The target is a lipocalin-like domain-containing protein from the Bacteroidota/Chlorobiota group, and the sequence shown may be just one domain of it.

Target sequence: MRYLISLVGLFILLSCSSSEKNNFSGDWELVNLFRDNEAIPSLEGPTIISSFRSENLVFYYNTLMYYKVQDDSLFFYDEQTNDLSRAFKYEFMEADILSLKFNRKMKLDSVKIINITYESIWSKVD

The binder is a nanobody, with three variable loops (CDR1, CDR2 and CDR3) on a supporting framework.

Starting binder: QVQLVETGGGLVQPGGSLRLSCTASGFTFENYSMTWYRQAPGKQRELVAVILSTSNRRNYTDSVRGRFTISRDNTKNMVYLQMNSLKPEDTAVYYCNVGNSGSWGQGTQVTVSS

The predicted pose of the binder on its target:
């Protein structure tokens, strides 16, 4: 006899809502980019869309990657090499507005390094 | 050159209403999402509402959902924010912004005080 969870136990385990309140799946339109809380321009022209497809694929700035969610972090991996390519802190302001933040260090001169925070705001598209 | 001009701010009692307007020029208005942000003194600018270009879908931060309504008129190059049931916590300078733009207007002050 194989493992056979009772119908009640199986239903409870399978019907337990995911503790993940966040749903990345679908298409997201870029609304704003910020650099140290100042809005910066992006590409002129067409709307920029990122697409989370299936449970582990994302199309981000015309590049297909694997993604993984871990706590408050979102990681993108190169599809061919599986190297880490992007890392974000994410926040859903609600189910259909997503903030992605990352930091970058910039060298001002031979001894001074500053931290620059970037934030992109995305809104769900039907 | 992108230009954004916000109007309609003012002093209002708690529970009151205001309608903000933003006149936009210098870009093809109907192709871009439009947003409202607000900034209270000593606080970071926060998102209030967005209206998408592709579907006119409207999204709101939780603090204003059910009280504020964003809308747009593509024939007049205008975006609006109807603010109802105003609270002292809504006191801020309100800015409109065109998506993917580094351009802001001067903002319009909203003050909710008894």
């Amino acid at each position: 006899m194989r493992y056979l969870i009772s119908l009640v136990g199986l239903f409870i385990l399978l019907s337990c809502s995911s503790s993940e309140k966040n749903n990345f799946s679908g298409d997201w339109e870029l609304v704003n980019l910020f650099r140290d809380n100042e809005a910066i321009p992006s590409l002129e022209g067409p709307t920029i869309i990122s697409s989370f497809r299936s449970e582990n694929l994302v199309f981000y700035y015309n590049t297909l990657m694997y993604y993984k969610v871990q706590d408050d972090s979102l990681f993108f991996y190169d599809e061919q090499t599986n190297d880490l390519s992007r890392a974000f802190k994410y926040e859903f302001m609600e189910a259909d507005i997503l903030s992605l933040k990352f930091n970058r260090k910039m060298k001002l001169d031979s001894v001074k390094i500053i931290n620059i925070t970037y934030e992109s705001i995305w809104s769900k598209v039907d | 050159q992108v230009q954004l001009v916000e109007t309609g701010g003012g002093l209002v009692q708690p529970g009151g209403s205001l309608r903000l307007s933003c006149t936009a020029s210098g870009f093809t208005f109907e192709n871009y999402s439009m947003t409202w942000y607000r900034q209270a003194p000593g606080k970071q600018r926060e998102l209030v509402a967005v209206i998408l270009s592709t579907s006119n879908r409207r999204n709101y931060t939780d603090s204003v959902r059910g009280r504020f309504t964003i809308s747009r008129d593509n024939t007049k190059n205008m975006v609006y924010l109807q603010m109802n049931s105003l609270k002292p916590e809504d006191t801020a300078v309100y800015y409109c912004n065109v998506g993917n733009s580094g351009s802001w207007g001067q903002g319009t002050q909203v003050t909710v005080s008894s």

Residues are numbered sequentially along each chain, rather than by an antibody scheme. The target's site spans strand residues, including Glu29 to Phe34, Ile97 and Ser123, and loop residues, including Ala39 to Ser42, Pro46, Asp96 and Asp126.

All structures and outcomes here are computed, and none has been measured. Each candidate mutates the baseline, the best design so far. The first baseline is the starting binder, which cannot be placed reliably on the target.

## Candidate 1: position 50

Mutating valine 50 to threonine in CDR2 makes the binder's predicted binding worse. Threonine swaps a methyl group for a polar hydroxyl, but neither version has a dependable pose, so contacts cannot explain the loss. The baseline stays.

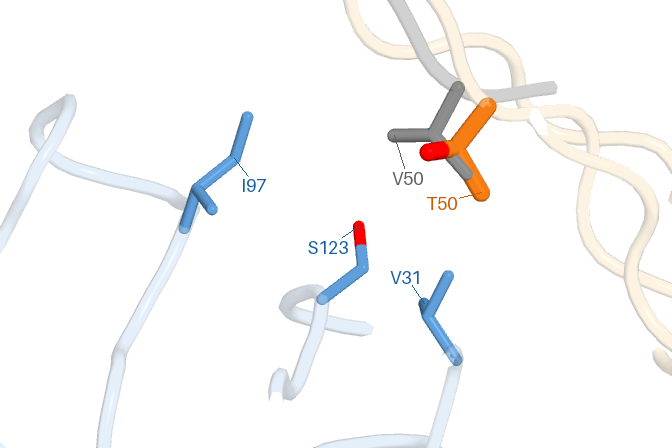
Valine 50 to threonine near the target's Val31, Ile97 and Ser123, with the old side chain gray, the new one orange and target residues blue. Here and below, any dashes link polar atoms that lie close in one sampled model; the text counts only contacts that most of the models share.

## Candidate 2: position 55

The model suggests that serine 55 to arginine, in CDR2, tightens binding. The complex now has a credible pose, in which Arg55 forms a salt bridge with the target's Asp126. A long, positive side chain can reach and pair with this acid as serine cannot, which may anchor the loop. This becomes the baseline.

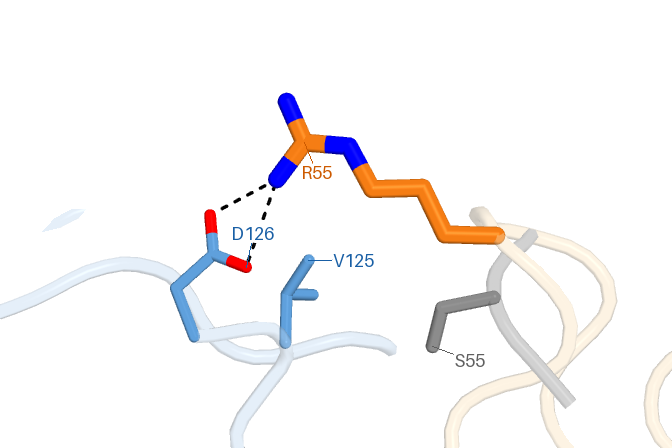
Serine 55 to arginine, with the target's Val125 and Asp126.

## Candidate 3: position 31

Asparagine 31 to tryptophan, in CDR1, renders the binder less sticky in the prediction. Asn31 rests against the target's Pro46, whereas the mutant has no reliable placement, leaving the cause unclear. Asn31 stays.

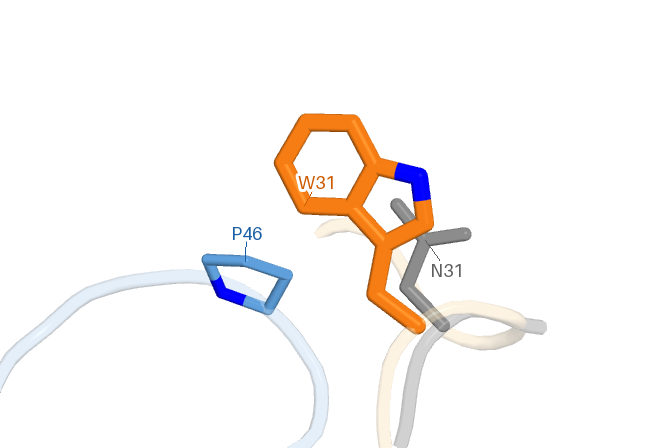
Asparagine 31 to tryptophan, with the target's Pro46.

## Candidate 4: position 102

With glycine 102 to serine in CDR3, the candidate is expected to bind about as well as the baseline. Gly102 grazes the target's Ala39, Ile40 and Pro41, while serine settles against Pro41. Elsewhere, hydrogen bonds form with the target's Glu29, Asn32 and Ser42, while the binder's Ser53 and Thr54 lose bonds to Glu29, and Ser53 also to Thr47. These changes may cancel out, and Gly102 stays.

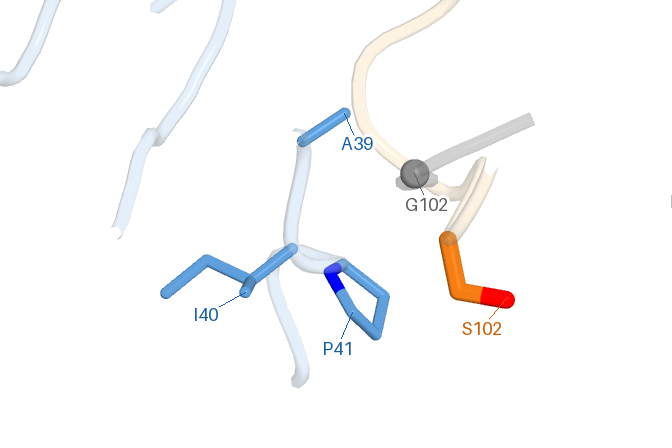
Glycine 102 to serine, with the target's Ala39, Ile40 and Pro41.

## Candidate 5: position 50

As for valine 50 to tryptophan, the binder ends up with far worse predicted binding. In the baseline, Val50 makes a nonpolar contact with the target's Val31. With tryptophan there is no dependable pose, perhaps because its double ring needs more room than the interface offers. The mutation is dropped.

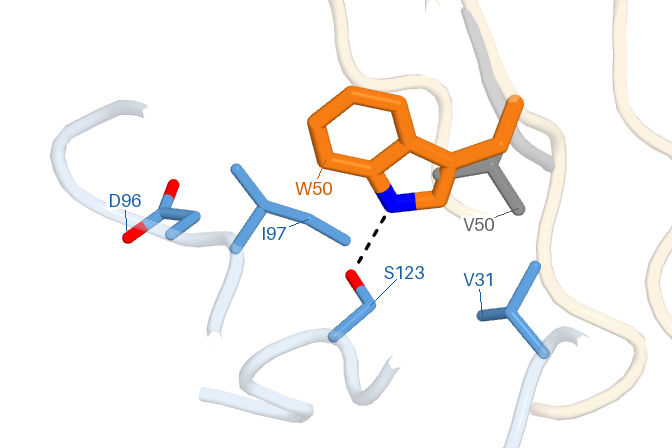
Valine 50 to tryptophan, with the target's Val31, Asp96, Ile97 and Ser123.

## Candidate 6: position 32

Next is tyrosine 32 to arginine in CDR1, which diminishes computed binding. Tyr32 lies against the target's Pro46, but arginine finds no lasting partner. The binder's Asn31 also leaves Pro46, and its Asn100 loses hydrogen bonds to Ser42 and Pro46, though its Leu47 gains contact with the target's Ile97. Proline's nonpolar ring probably suits an uncharged neighbor better. Tyr32 stays.

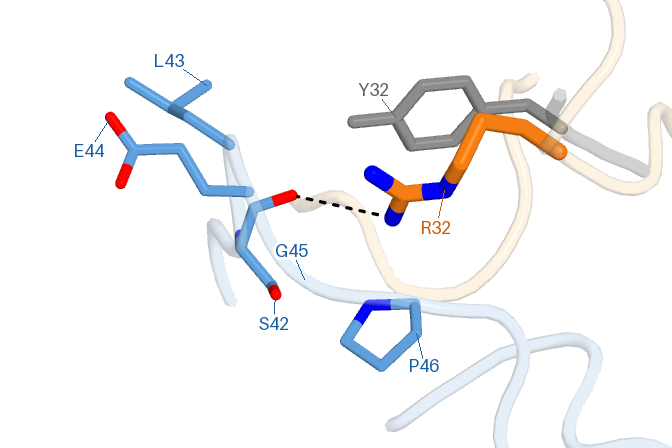
Tyrosine 32 to arginine, with the target's loop from Ser42 to Pro46.

## Candidate 7: positions 50 and 101

Combining valine 50 to phenylalanine with serine 101 to threonine, in CDR3, makes predicted binding worse. Phe50 reaches beyond the target's Val31 to Ile97 and Ser123, while position 101 only brushes Ile40 and Pro41 either way. The binder's Leu52 loses contact with Val125, and its Asn59 trades a hydrogen bond with Ser123 for one with Asp96. The ring may displace its neighbors, but this pair does not isolate either mutation. Neither is kept here.

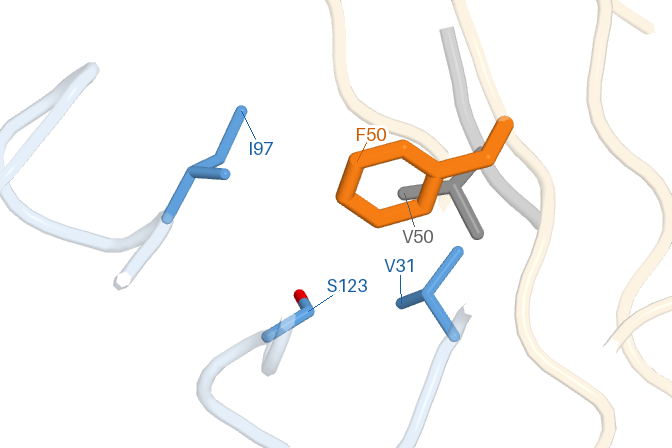
Valine 50 to phenylalanine, with the target's Val31, Ile97 and Ser123.

## Candidate 8: positions 57 and 99

The modeled complex suggests that arginine 57 to serine in CDR2, with glycine 99 to isoleucine in CDR3, tightens binding. Position 57 gives up a salt bridge with the target's Asp96 and hydrogen-bonds to Asp126 instead, while the binder's Arg65 takes over Asp96.

Gly99 only skims the target's Val31. Ile99 fits against Leu30, Val31, Asn32 and Ser42, and makes a backbone hydrogen bond with Ser42, although the binder's Asn100 loses its hold on Leu30 and Val31. Covering this partly nonpolar patch plausibly helps, but the credit belongs to the pair. Both mutations enter the baseline.

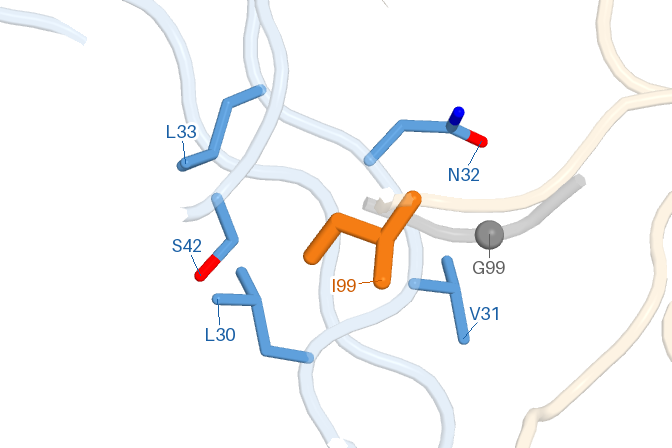
Glycine 99 to isoleucine, with the target's Leu30 to Leu33 and Ser42.

## Candidate 9: position 32

Tyrosine 32 to leucine leaves the binder about as sticky in the model. Leucine keeps the contact with the target's Pro46, though the binder's Asn31 loses its contacts with Pro46 and Thr47. Set beside the arginine result, this suggests that nonpolar surface matters more here than an aromatic ring. The baseline is unchanged.

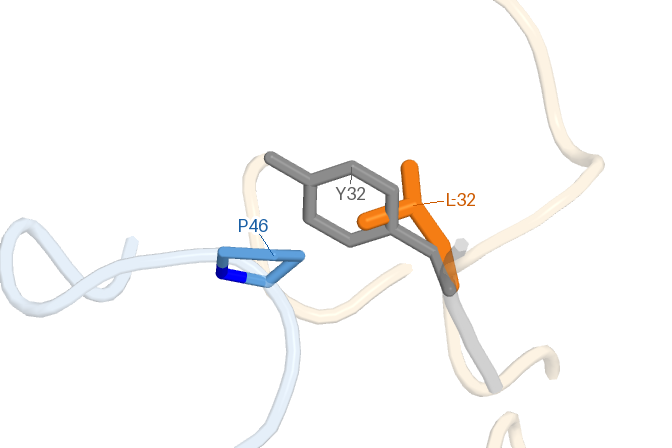
Tyrosine 32 to leucine, with the target's Pro46.

## Candidate 10: positions 59 and 101

With asparagine 59 to phenylalanine in CDR2 and serine 101 to threonine, the candidate is a far weaker predicted binder. Asn59 hydrogen-bonds to the target's Ser123 and the backbone of Lys124. Phenylalanine's side chain can make neither bond, and lies against Glu94, Asp96 and Ile97. The binder's Ser53, Thr54 and Thr61 also lose hydrogen bonds, while position 101 remains marginal. A nonpolar ring among polar partners is the likelier cause, though it is not tested alone. The pair is dropped.

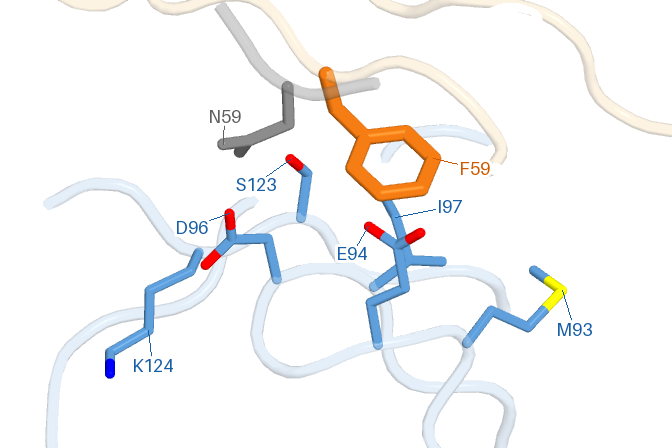
Asparagine 59 to phenylalanine, with the target's Glu94, Asp96, Ile97, Ser123 and Lys124.

## Candidate 11: position 31

As for asparagine 31 to tryptophan on the current baseline, predicted binding ends up about the same. Both residues touch the target's Pro46 and bond to Thr47 through their backbone, which needs no particular side chain. The difference from candidate 3 shows that a mutation's effect can depend on the rest of the binder. Asn31 stays.

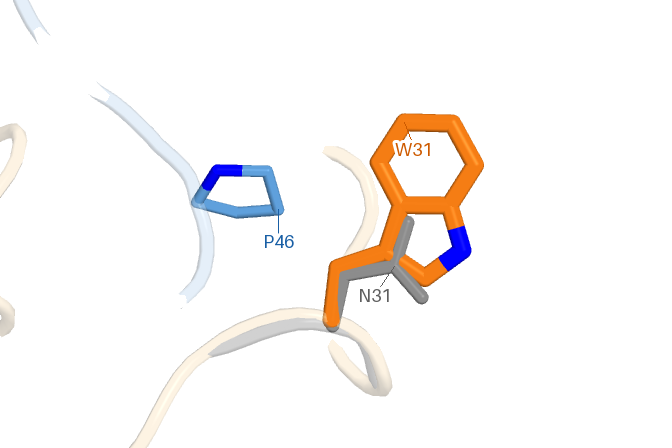
Asparagine 31 to tryptophan, with the target's Pro46.

## Candidate 12: position 52

Here leucine 52 becomes tyrosine in CDR2, and computed binding is greatly diminished. Leu52 nestles against the target's Glu29, Ser123 and Val125, whereas the mutant cannot be placed reliably. A longer, rigid ring may not fit that space. Leu52 stays.

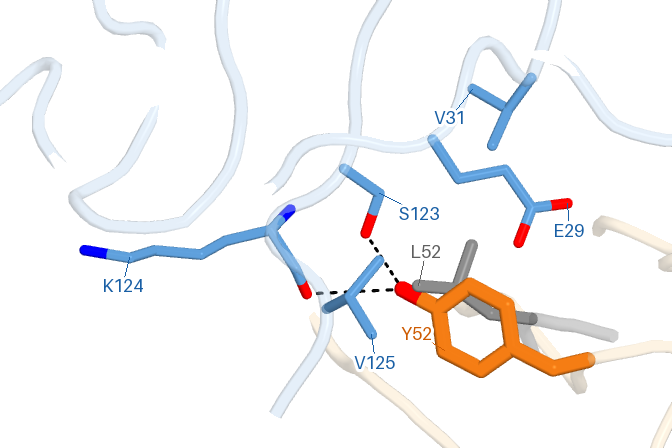
Leucine 52 to tyrosine, with the target's Glu29, Val31 and Ser123 to Val125.

## Candidate 13: position 101

Serine 101 to threonine, by itself, makes predicted binding better. Threonine adds a methyl group, yet still only brushes the target's Ile40 and Pro41. It loses serine's faint contact with Ala39, and the binder's Thr61 loses a hydrogen bond to Glu94, so the contacts do not explain the gain. The result does point to Phe50 and Phe59 as the likely liabilities in the earlier pairs. Thr101 joins the baseline.

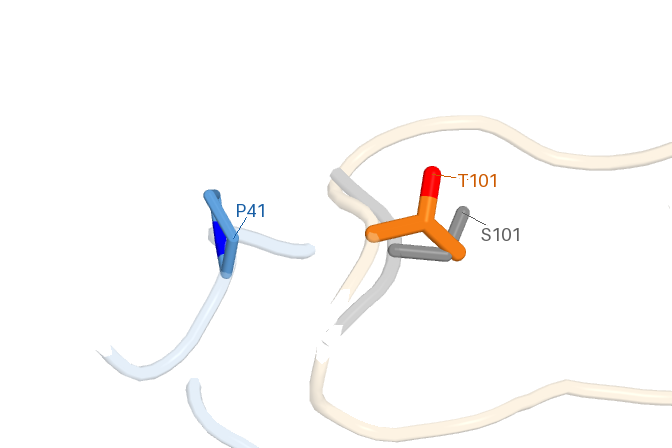
Serine 101 to threonine, with the target's Pro41.

## Candidate 14: position 31

The model suggests that asparagine 31 to tryptophan, now alongside Thr101, leaves binding essentially unchanged. The contact with the target's Pro46 and the backbone bond to Thr47 persist, and the larger ring finds no new partner. Asn31 is retained.

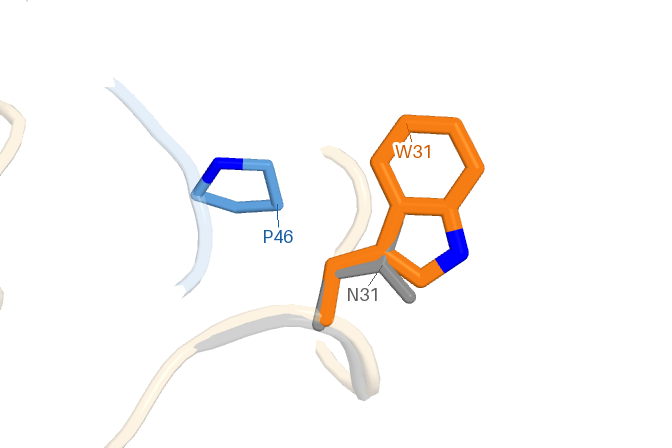
Asparagine 31 to tryptophan, with the target's Pro46.

## Candidate 15: position 99

Isoleucine 99 to valine renders the binder less sticky in the prediction. Valine touches the same target residues and keeps the backbone bond to Ser42, so no lost partner accounts for the drop. With one carbon fewer, it may fill the space less completely. Ile99 stays.

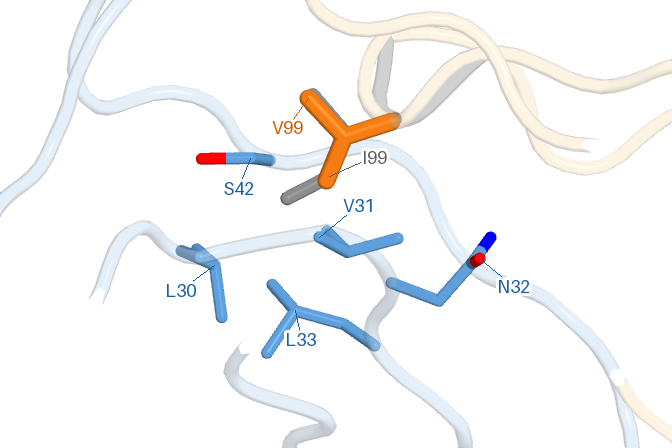
Isoleucine 99 to valine, with the target's Leu30 to Leu33 and Ser42.

## Candidate 16: position 59

With asparagine 59 to histidine, the candidate is a weaker predicted binder. Histidine keeps the hydrogen bond to the backbone of the target's Lys124 and adds one to Asp96, but loses the one to Ser123. Phenylalanine loses that bond too, suggesting that asparagine's compact amide has the geometry this spot favors. Asn59 stays.

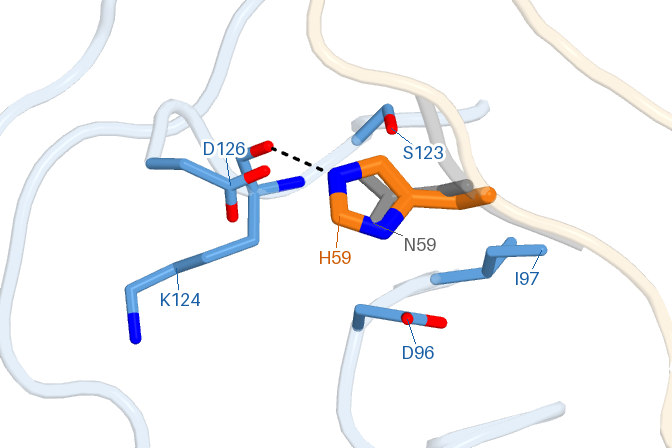
Asparagine 59 to histidine, with the target's Asp96, Ile97, Ser123, Lys124 and Asp126.

## What this target wants

The best design is candidate 13, carrying serine 55 to arginine, arginine 57 to serine, glycine 99 to isoleucine and serine 101 to threonine. Its predicted binding is far better than the starting binder's, and its modeled interface is moderately confident.

Final binder: QVQLVETGGGLVQPGGSLRLSCTASGFTFENYSMTWYRQAPGKQRELVAVILSTRNSRNYTDSVRGRFTISRDNTKNMVYLQMNSLKPEDTAVYYCNVINTGSWGQGTQVTVSS

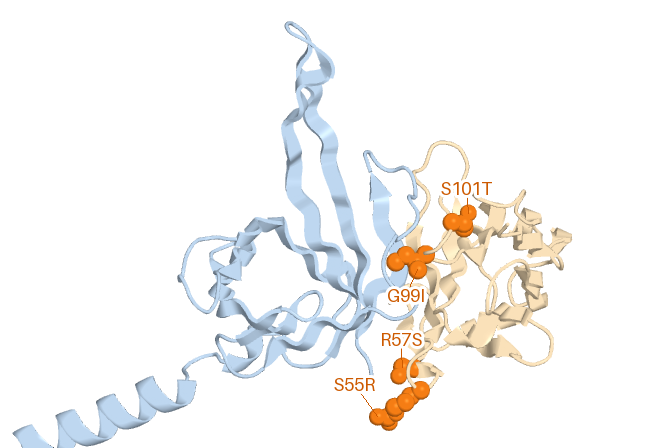
The final complex, with the target pale blue, the binder pale orange and the side chains that differ from the start as orange spheres.

The predictions favor aliphatic side chains of the right size on the target's strands: the binder's Val50 and Ile99 against Val31, and its Leu52 against Glu29, Ser123 and Val125. In CDR1, tyrosine or leucine at 32 suits the target's Pro46, while enlarging position 31 brings no gain. Threonine is preferred to serine at 101, for unclear reasons.

Around these, the predictions favor well-placed polar groups. The binder's Asn59 bonds to Ser123 and Lys124. Its Arg55 and Ser57 both bond to the backbone of Asp126 in the final model, where the earlier Arg55 salt bridge is absent. Among positions never varied, the binder's Ser33, Ser53 and Thr54 bond to Glu29, its Tyr37 and Asn97 bond to Asn32, and its Arg65 pairs with Asp96.

The predictions argue against rings at binder positions 50, 52 and 59, threonine at 50, arginine at 32, and shortening Ile99 to valine.